Shaping a minibinder against a seed plant response regulatory domain

The target, a response regulatory domain-containing protein from Spermatophyta (possibly one domain of it): MADYGDEPHVLAVDDNLVDRKMIEALLKNSSCRVTTAENGMRALEYLGIRDDQPGESSVSATTSKVNLIITDYCMPGMTGFELLKKVKGSSILKEVPVVIVSSENVPTRINKCLAEGAQMFMLKPLKASDVKKLRCHLMNCRT

The starting design, an 85-residue minibinder: GPAEERHIRADDRYMAKALRLYKNSKAELERLRGDRAGRARVLREVYRRGEALSREIRRAFPPRSARILTRAVMAIVEYLERVYG

Predicted complex (target, then binder):
């Protein structure tokens, strides 16, 4: 079923300010509600995943449900792959689709991400058509 | 449909222009790290080009989309000013 507001909520994670602003604009222009995070740890904080309480999530009353996570692969501290594993290890969030984006087409990285449950792997720079496809897949899975 | 495909292609065209402005300007500013007057000249040109691209976007898109896209363009300009200014 589609997001009840017809506007899926996307958490976009990227440490590069320009890339983050560009994907935010593309998503908003494709009728998505967007929350951004500048690194994997901020993304986990937003999602309510805590390192000291594995498998338990805490979501504040002001945090909206996230329908899709899109994350850069190469980020300092916590890679998108590590973030993917944290999300898929959460009993509450494991069903949230995760899309990995990267500036590099590296087949071993792609296969590794898909094997760990990533919905898709996409190459930067993202285009409006890519975001449209993502939105269509979300609507398809819900119907 | 064909109308949606034209809209998608227009989005991609303008986002590509913004990324080229960013990449080209960043490369030039990096070469000028020791030249403050040179960086100031480049930053003025970056602002001018960002404003011009924003005007193109406002002509090409409905008001809501234009605001979203021009905000992204000017965020690039502001970022470059902050880092290299």

The site is mostly helical. One target helix presents the nonpolar L17, V18, M22, A25 and L26, bordered by K21, K28 and N29, and a neighboring patch runs from P125 to K132. Binder helix 3 lies along that target helix, while binder helix 1 reaches across both regions.

All structures and outcomes here are computed rather than measured, reflecting how a prediction model rates each interface. Each candidate is made from, and compared with, the best design so far, called the parent. Mutations are always in the binder.

1. A72→L changes a helix 3 alanine that only grazes target K21 and A25. The candidate ranks better and becomes the parent. The leucine rests against both residues and also reaches target M22. Its larger nonpolar side chain probably fills space that a methyl group leaves open, covering more of the target's hydrophobic surface.

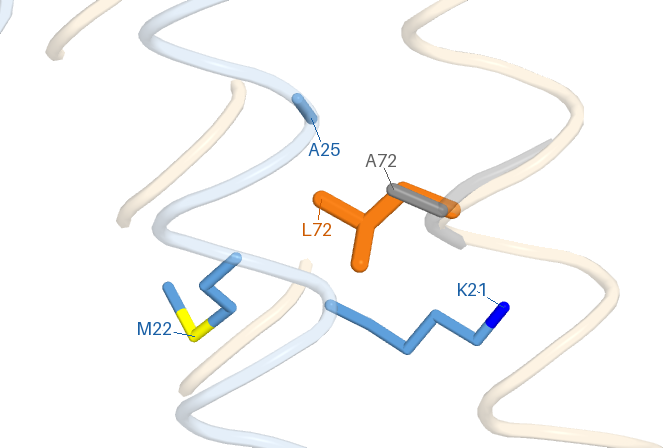
A72→L beside target K21, M22 and A25, with the old side chain in gray, the new one in orange and target residues in blue. Here and below, any dashes link polar atoms that lie close in one sampled model; the description keeps to bonds found in a majority of the models.

2. S65→Q lengthens a polar residue on helix 3, where the serine forms a hydrogen bond with target N29. This mutation is expected to hurt, so S65 stays. The glutamine makes only slight contact with N29, and binder R64 loses its hydrogen bond to the backbone of target K28. Glutamine can form hydrogen bonds too, but it seems too long for a partner this close.

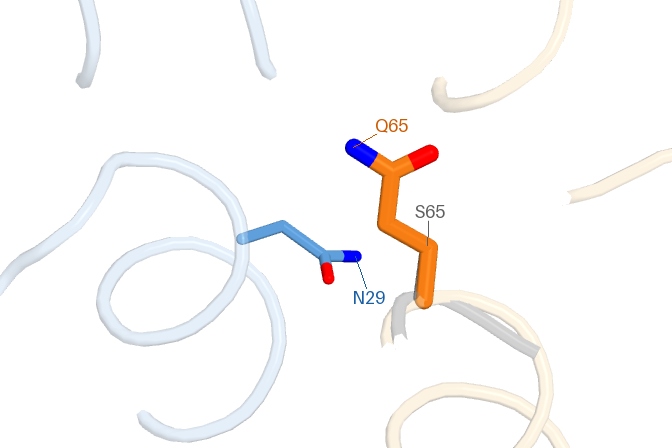
S65→Q next to target N29.

3. M15→I replaces the helix 1 methionine that lies against target M22 and L26. The result ranks far worse than the parent, and the binder cannot be placed reliably on the target. Both side chains are hydrophobic, so shape is the likely issue. Methionine is long and flexible, whereas isoleucine branches near the backbone and has less reach.

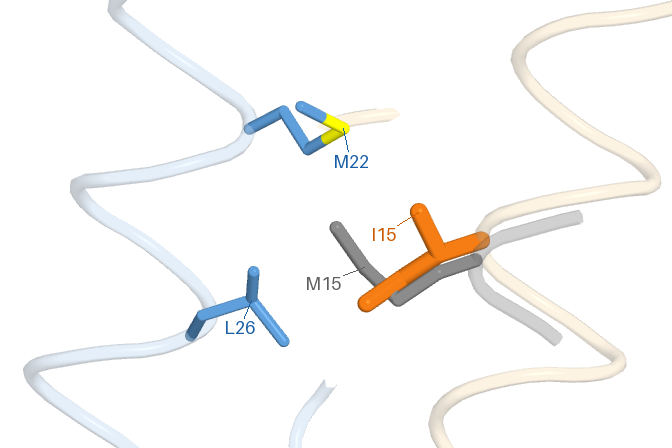
M15→I with target M22 and L26.

4. L69→K and I76→M come together on helix 3. L69 just brushes target N29, and I76 sits against target V18. The pair is expected to hurt greatly and is dropped. No dependable bound arrangement emerges. A charge in place of a leucine could disturb packing, as could the new shape at 76, but this candidate cannot separate the two.

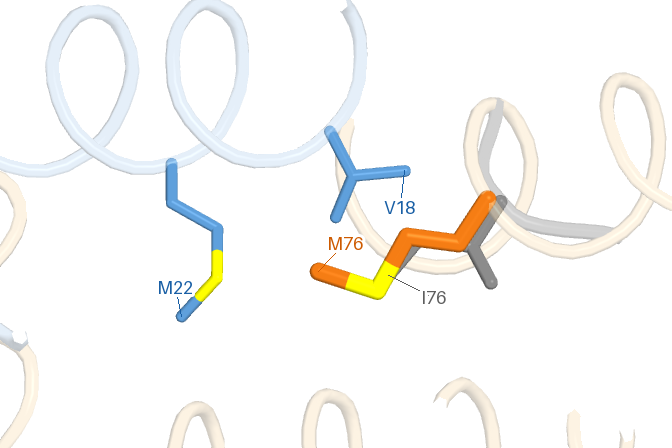
I76→M, overlaid on the parent's pose, with target V18 and M22.

5. Y22→H and L72→Y alter helices 1 and 3, respectively. In the parent, Y22 contacts target V18, and L72 nestles among target K21, M22 and A25. This candidate ranks far worse, and its position on the target is uncertain. A rigid tyrosine ring may not fit where leucine does, and the smaller, more polar histidine may cover V18 poorly. Either or both could be responsible.

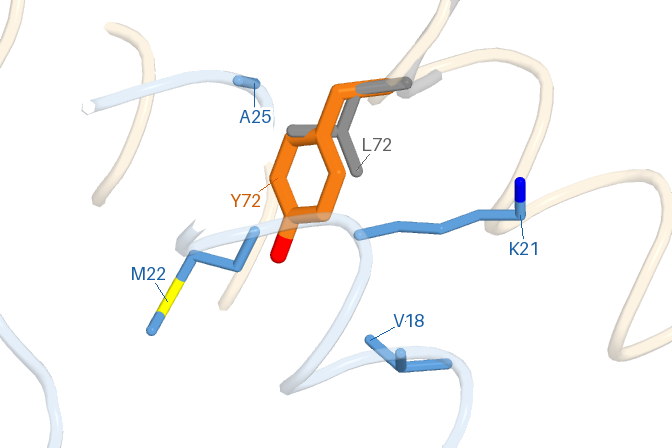
L72→Y among target V18, K21, M22 and A25.

6. I8→Y and Y22→F both fall on helix 1, where I8 meets target A128, S129 and K132 and Y22 meets target V18. Together they rank far worse than the parent. Each new side chain touches the same target residues as the old one, so the contacts do not explain the drop, and neither mutation can be singled out.

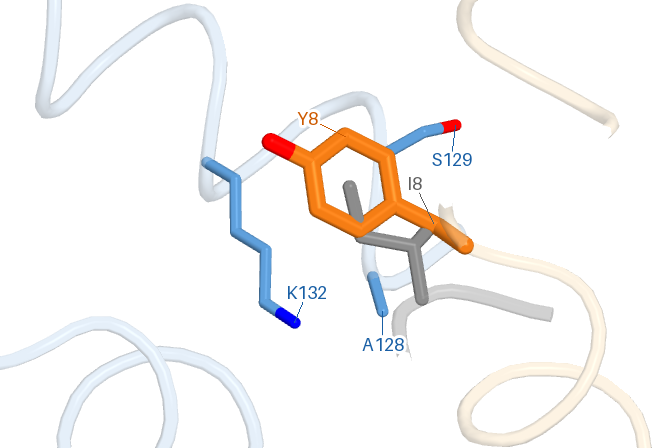
I8→Y beside target A128, S129 and K132.

7. E4→G is combined with M15→I on helix 1. E4 lies against target K132 and forms a salt bridge with it, while M15 covers target M22 and L26. The combination is expected to hurt badly, and it yields no trustworthy placement. Candidate 3 suggests that M15→I is enough to account for this. Glycine cannot form the salt bridge and tends to loosen helices, but its own share is unknown.

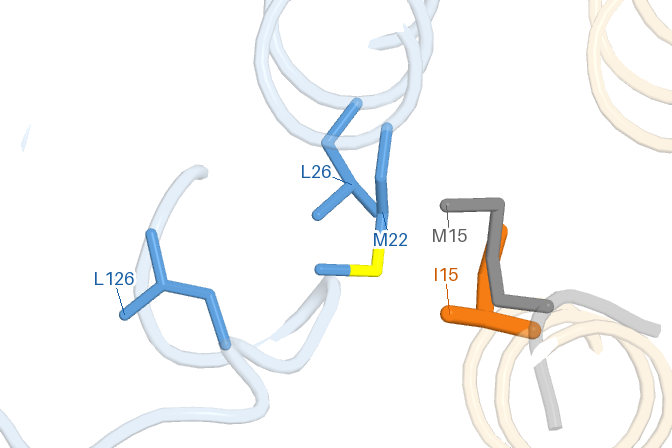
M15→I with target M22, L26 and L126.

8. L69→S puts a small polar residue on helix 3 in place of a leucine that only skims target N29. It ranks far worse, leaving the bound arrangement unresolved. So slight a contact hardly explains so large a loss. Since the candidate carrying lysine here also fares poorly, one plausible reading is that L69 supports the hydrophobic packing that holds the binder's helices in position.

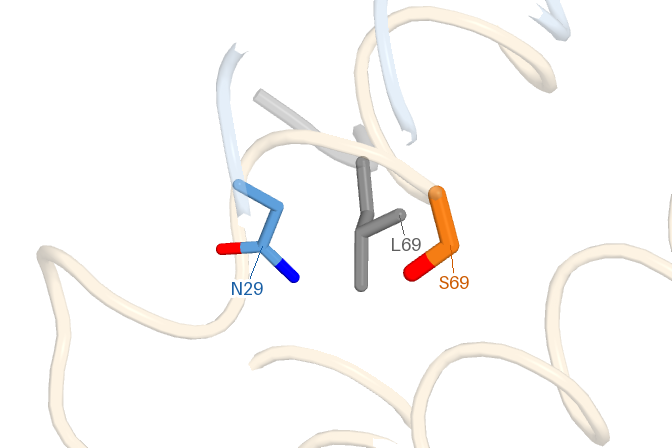
L69→S, overlaid on the parent's pose, near target N29.

9. I8→W and A18→I enlarge two helix 1 residues. I8 touches target A128, S129 and K132, whereas A18 has no consistent contact with the target. The pair is expected to help, and both mutations join L72 in the new parent. The tryptophan lies against S129 and K132, and I18 still has no regular partner on the target. The broad ring might cover its patch better, or I18 might firm up the binder itself, but neither is tested alone.

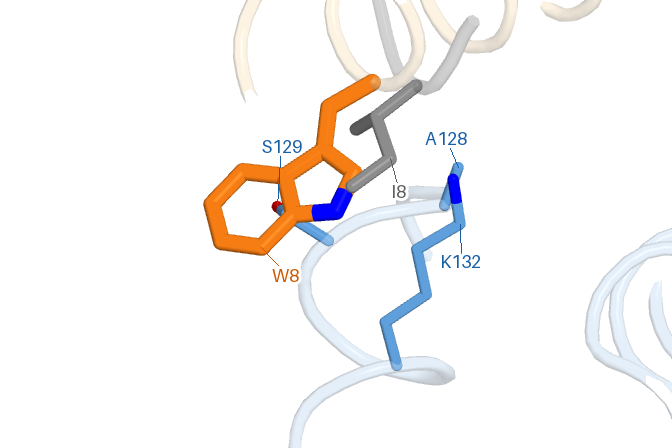
I8→W beside target A128, S129 and K132.

10. D12→E and L72→V lengthen one side chain and shorten another. D12, on helix 1, leans on target K127 and forms a hydrogen bond with the backbone of target A128. L72 contacts target K21, M22 and A25. The candidate ranks far worse. E12 touches K127 and A128 without the hydrogen bond, V72 retains only K21, and binder L19 loses contact with target M22. Each mutation preserves chemical character, which suggests that reach matters at one or both positions.

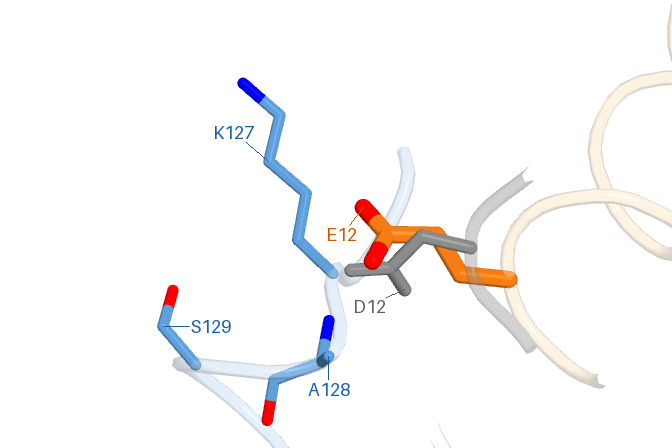
D12→E with target K127, A128 and S129.

11. I76→M, now alone, replaces the helix 3 isoleucine that sits against target V18. It is expected to hurt severely, and the parent keeps I76. The methionine retains V18 and adds target M22, so lost contacts are not the explanation. The compact, branched isoleucine may simply fit better than a long chain that must give up flexibility to settle here. This mutation could also account for candidate 4.

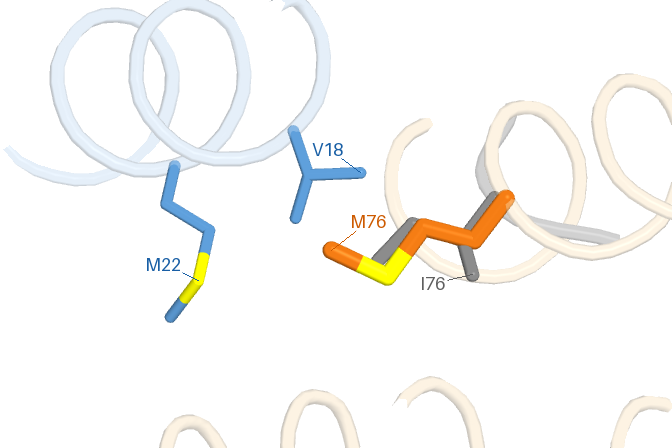
I76→M beside target V18 and M22.

12. W8→I restores the starting residue on helix 1, and Y79→F removes a hydroxyl on helix 3. In the parent, W8 contacts target S129 and K132, and Y79 contacts target L17 and V18. The ranking is about the same, and the parent stays. I8 touches target A128 and K132, while F79 keeps the tyrosine's partners. Unless the effects cancel, neither the large ring at 8 nor the hydroxyl at 79 seems essential.

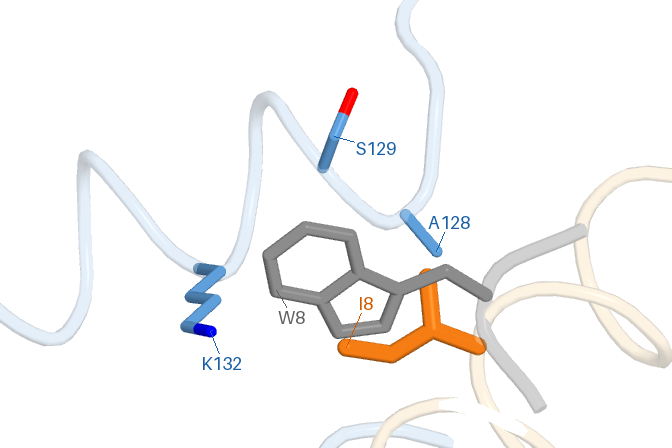
W8→I with target A128, S129 and K132.

13. I68→M changes the helix 3 residue that fits against target A25, K28 and N29. This candidate ranks far worse, with no reliable complex from which to read new contacts. As at position 76, hydrophobicity alone appears insufficient. The branched isoleucine probably supplies bulk close to the backbone that the slender methionine does not.

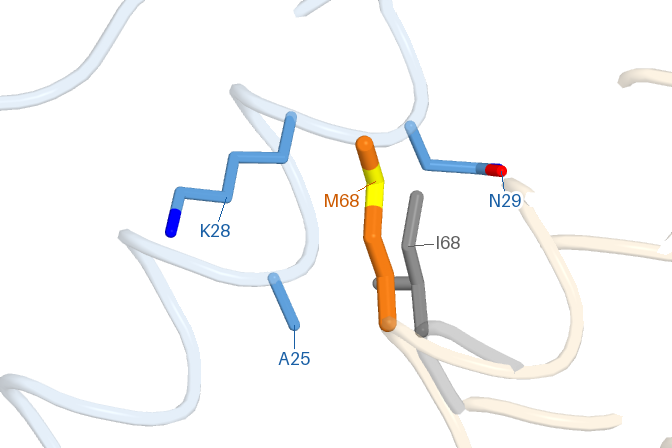
I68→M among target A25, K28 and N29.

14. D11→T removes a negative charge from helix 1, where the parent's aspartate touches target A128 and forms a salt bridge with target K132. The candidate ranks better, and T11 is carried forward. The threonine forms a hydrogen bond with target N29, binder H7 gains one to the N29 backbone, and binder W8 and D12 both settle against A128. A small neutral polar residue may let the helix seat more closely, outweighing the lost salt bridge.

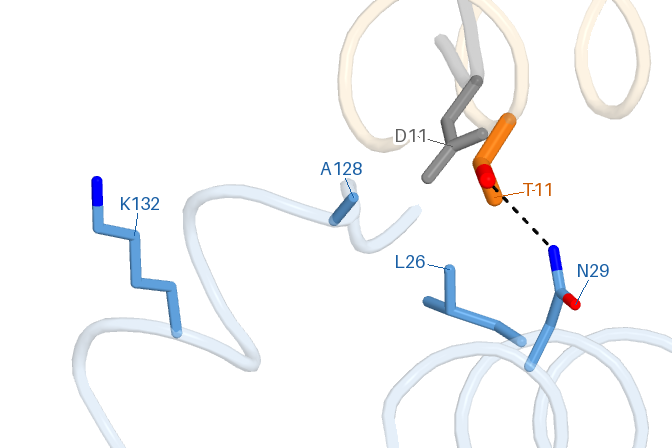
D11→T with target L26, N29, A128 and K132.

15. Y79→F, by itself, changes the helix 3 ring that covers target L17 and V18. It makes no clear difference, so Y79 remains. Phenylalanine keeps both contacts, although binder I68 slips away from target N29. The ring probably does the useful work at 79. This also suggests that W8→I is roughly neutral in candidate 12, so A18→I may contribute to the gain in candidate 9.

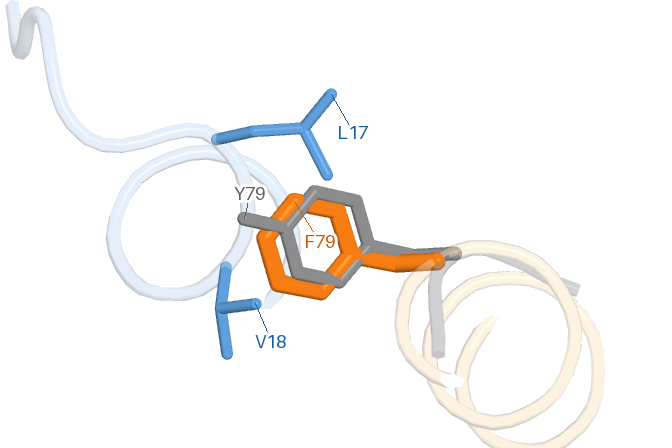
Y79→F beside target L17 and V18.

16. D12→Y and M15→I sit about a turn apart on helix 1. D12 contacts target K127 and A128, with a hydrogen bond to the A128 backbone, and M15 lies against target M22 and L26. The pair is expected to hurt greatly and is not kept. Y12 touches the same residues but lacks the hydrogen bond, and I15 only grazes target M22, A25 and L26. Binder W8 gains target V131, but binder T11 loses its bond to target N29 and binder L19 leaves target P125. Helix 1 seems to shift, though the part played by Y12 is unclear because M15→I is costly alone.

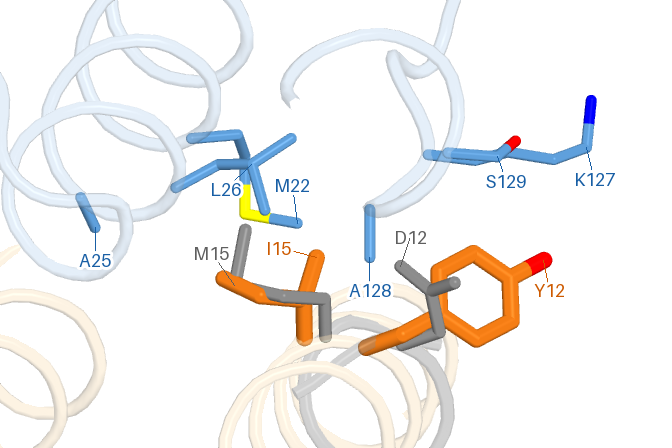
D12→Y and M15→I with target M22, A25, L26, K127, A128 and S129.

The best design overall is candidate 14, which carries I8→W, D11→T, A18→I and A72→L. It ranks far better than the start, and its interface is predicted with confidence.

Its sequence: GPAEERHWRATDRYMAKILRLYKNSKAELERLRGDRAGRARVLREVYRRGEALSREIRRAFPPRSARILTRLVMAIVEYLERVYG

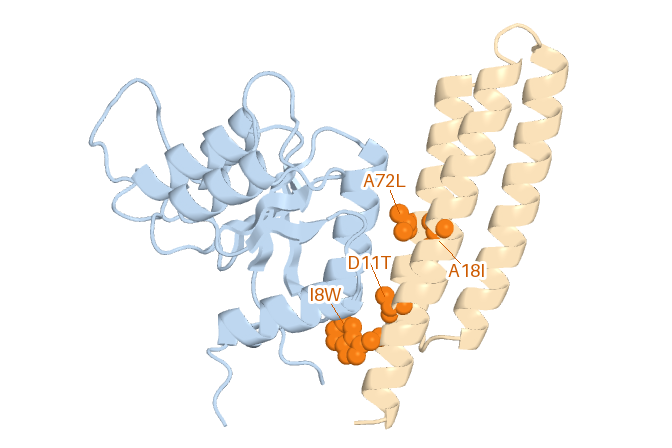
The whole final complex, with the target in pale blue, the binder in pale orange and the side chains that differ from the start as orange spheres.

Against this target, the predictions favor a closely fitted hydrophobic center. That means a long, flexible methionine at binder position 15 against target M22 and L26, and a leucine at 72 spanning target K21, M22 and A25. Branched isoleucines are preferred at 68, beside target A25, K28 and N29, and at 76, over target V18. Binder L19 covers target M22 and P125, and aromatic rings at 22 and 79 flank V18, with tyrosine and phenylalanine about equal at 79.

Around that center, the predictions favor short polar side chains: S65 and T11 for hydrogen bonds to target N29, and D12 for the backbone of target A128. In the final model, binder H7 also bonds to the N29 backbone, and salt bridges join binder E5 to target K132 and binder R64 to target E7. Binder W8 ends up against target S30 and A128, although isoleucine appears acceptable there when I18 is present.

The predictions argue against isoleucine at 15, methionine at 68 or 76, glutamine at 65, and serine at 69, where leucine is preferred despite its slight target contact. Larger residues at 12, valine or tyrosine at 72, and replacements for Y22 also call for caution, though they appear only in paired mutations. At the central positions, the predictions favor matching side-chain length and branching as well as polarity.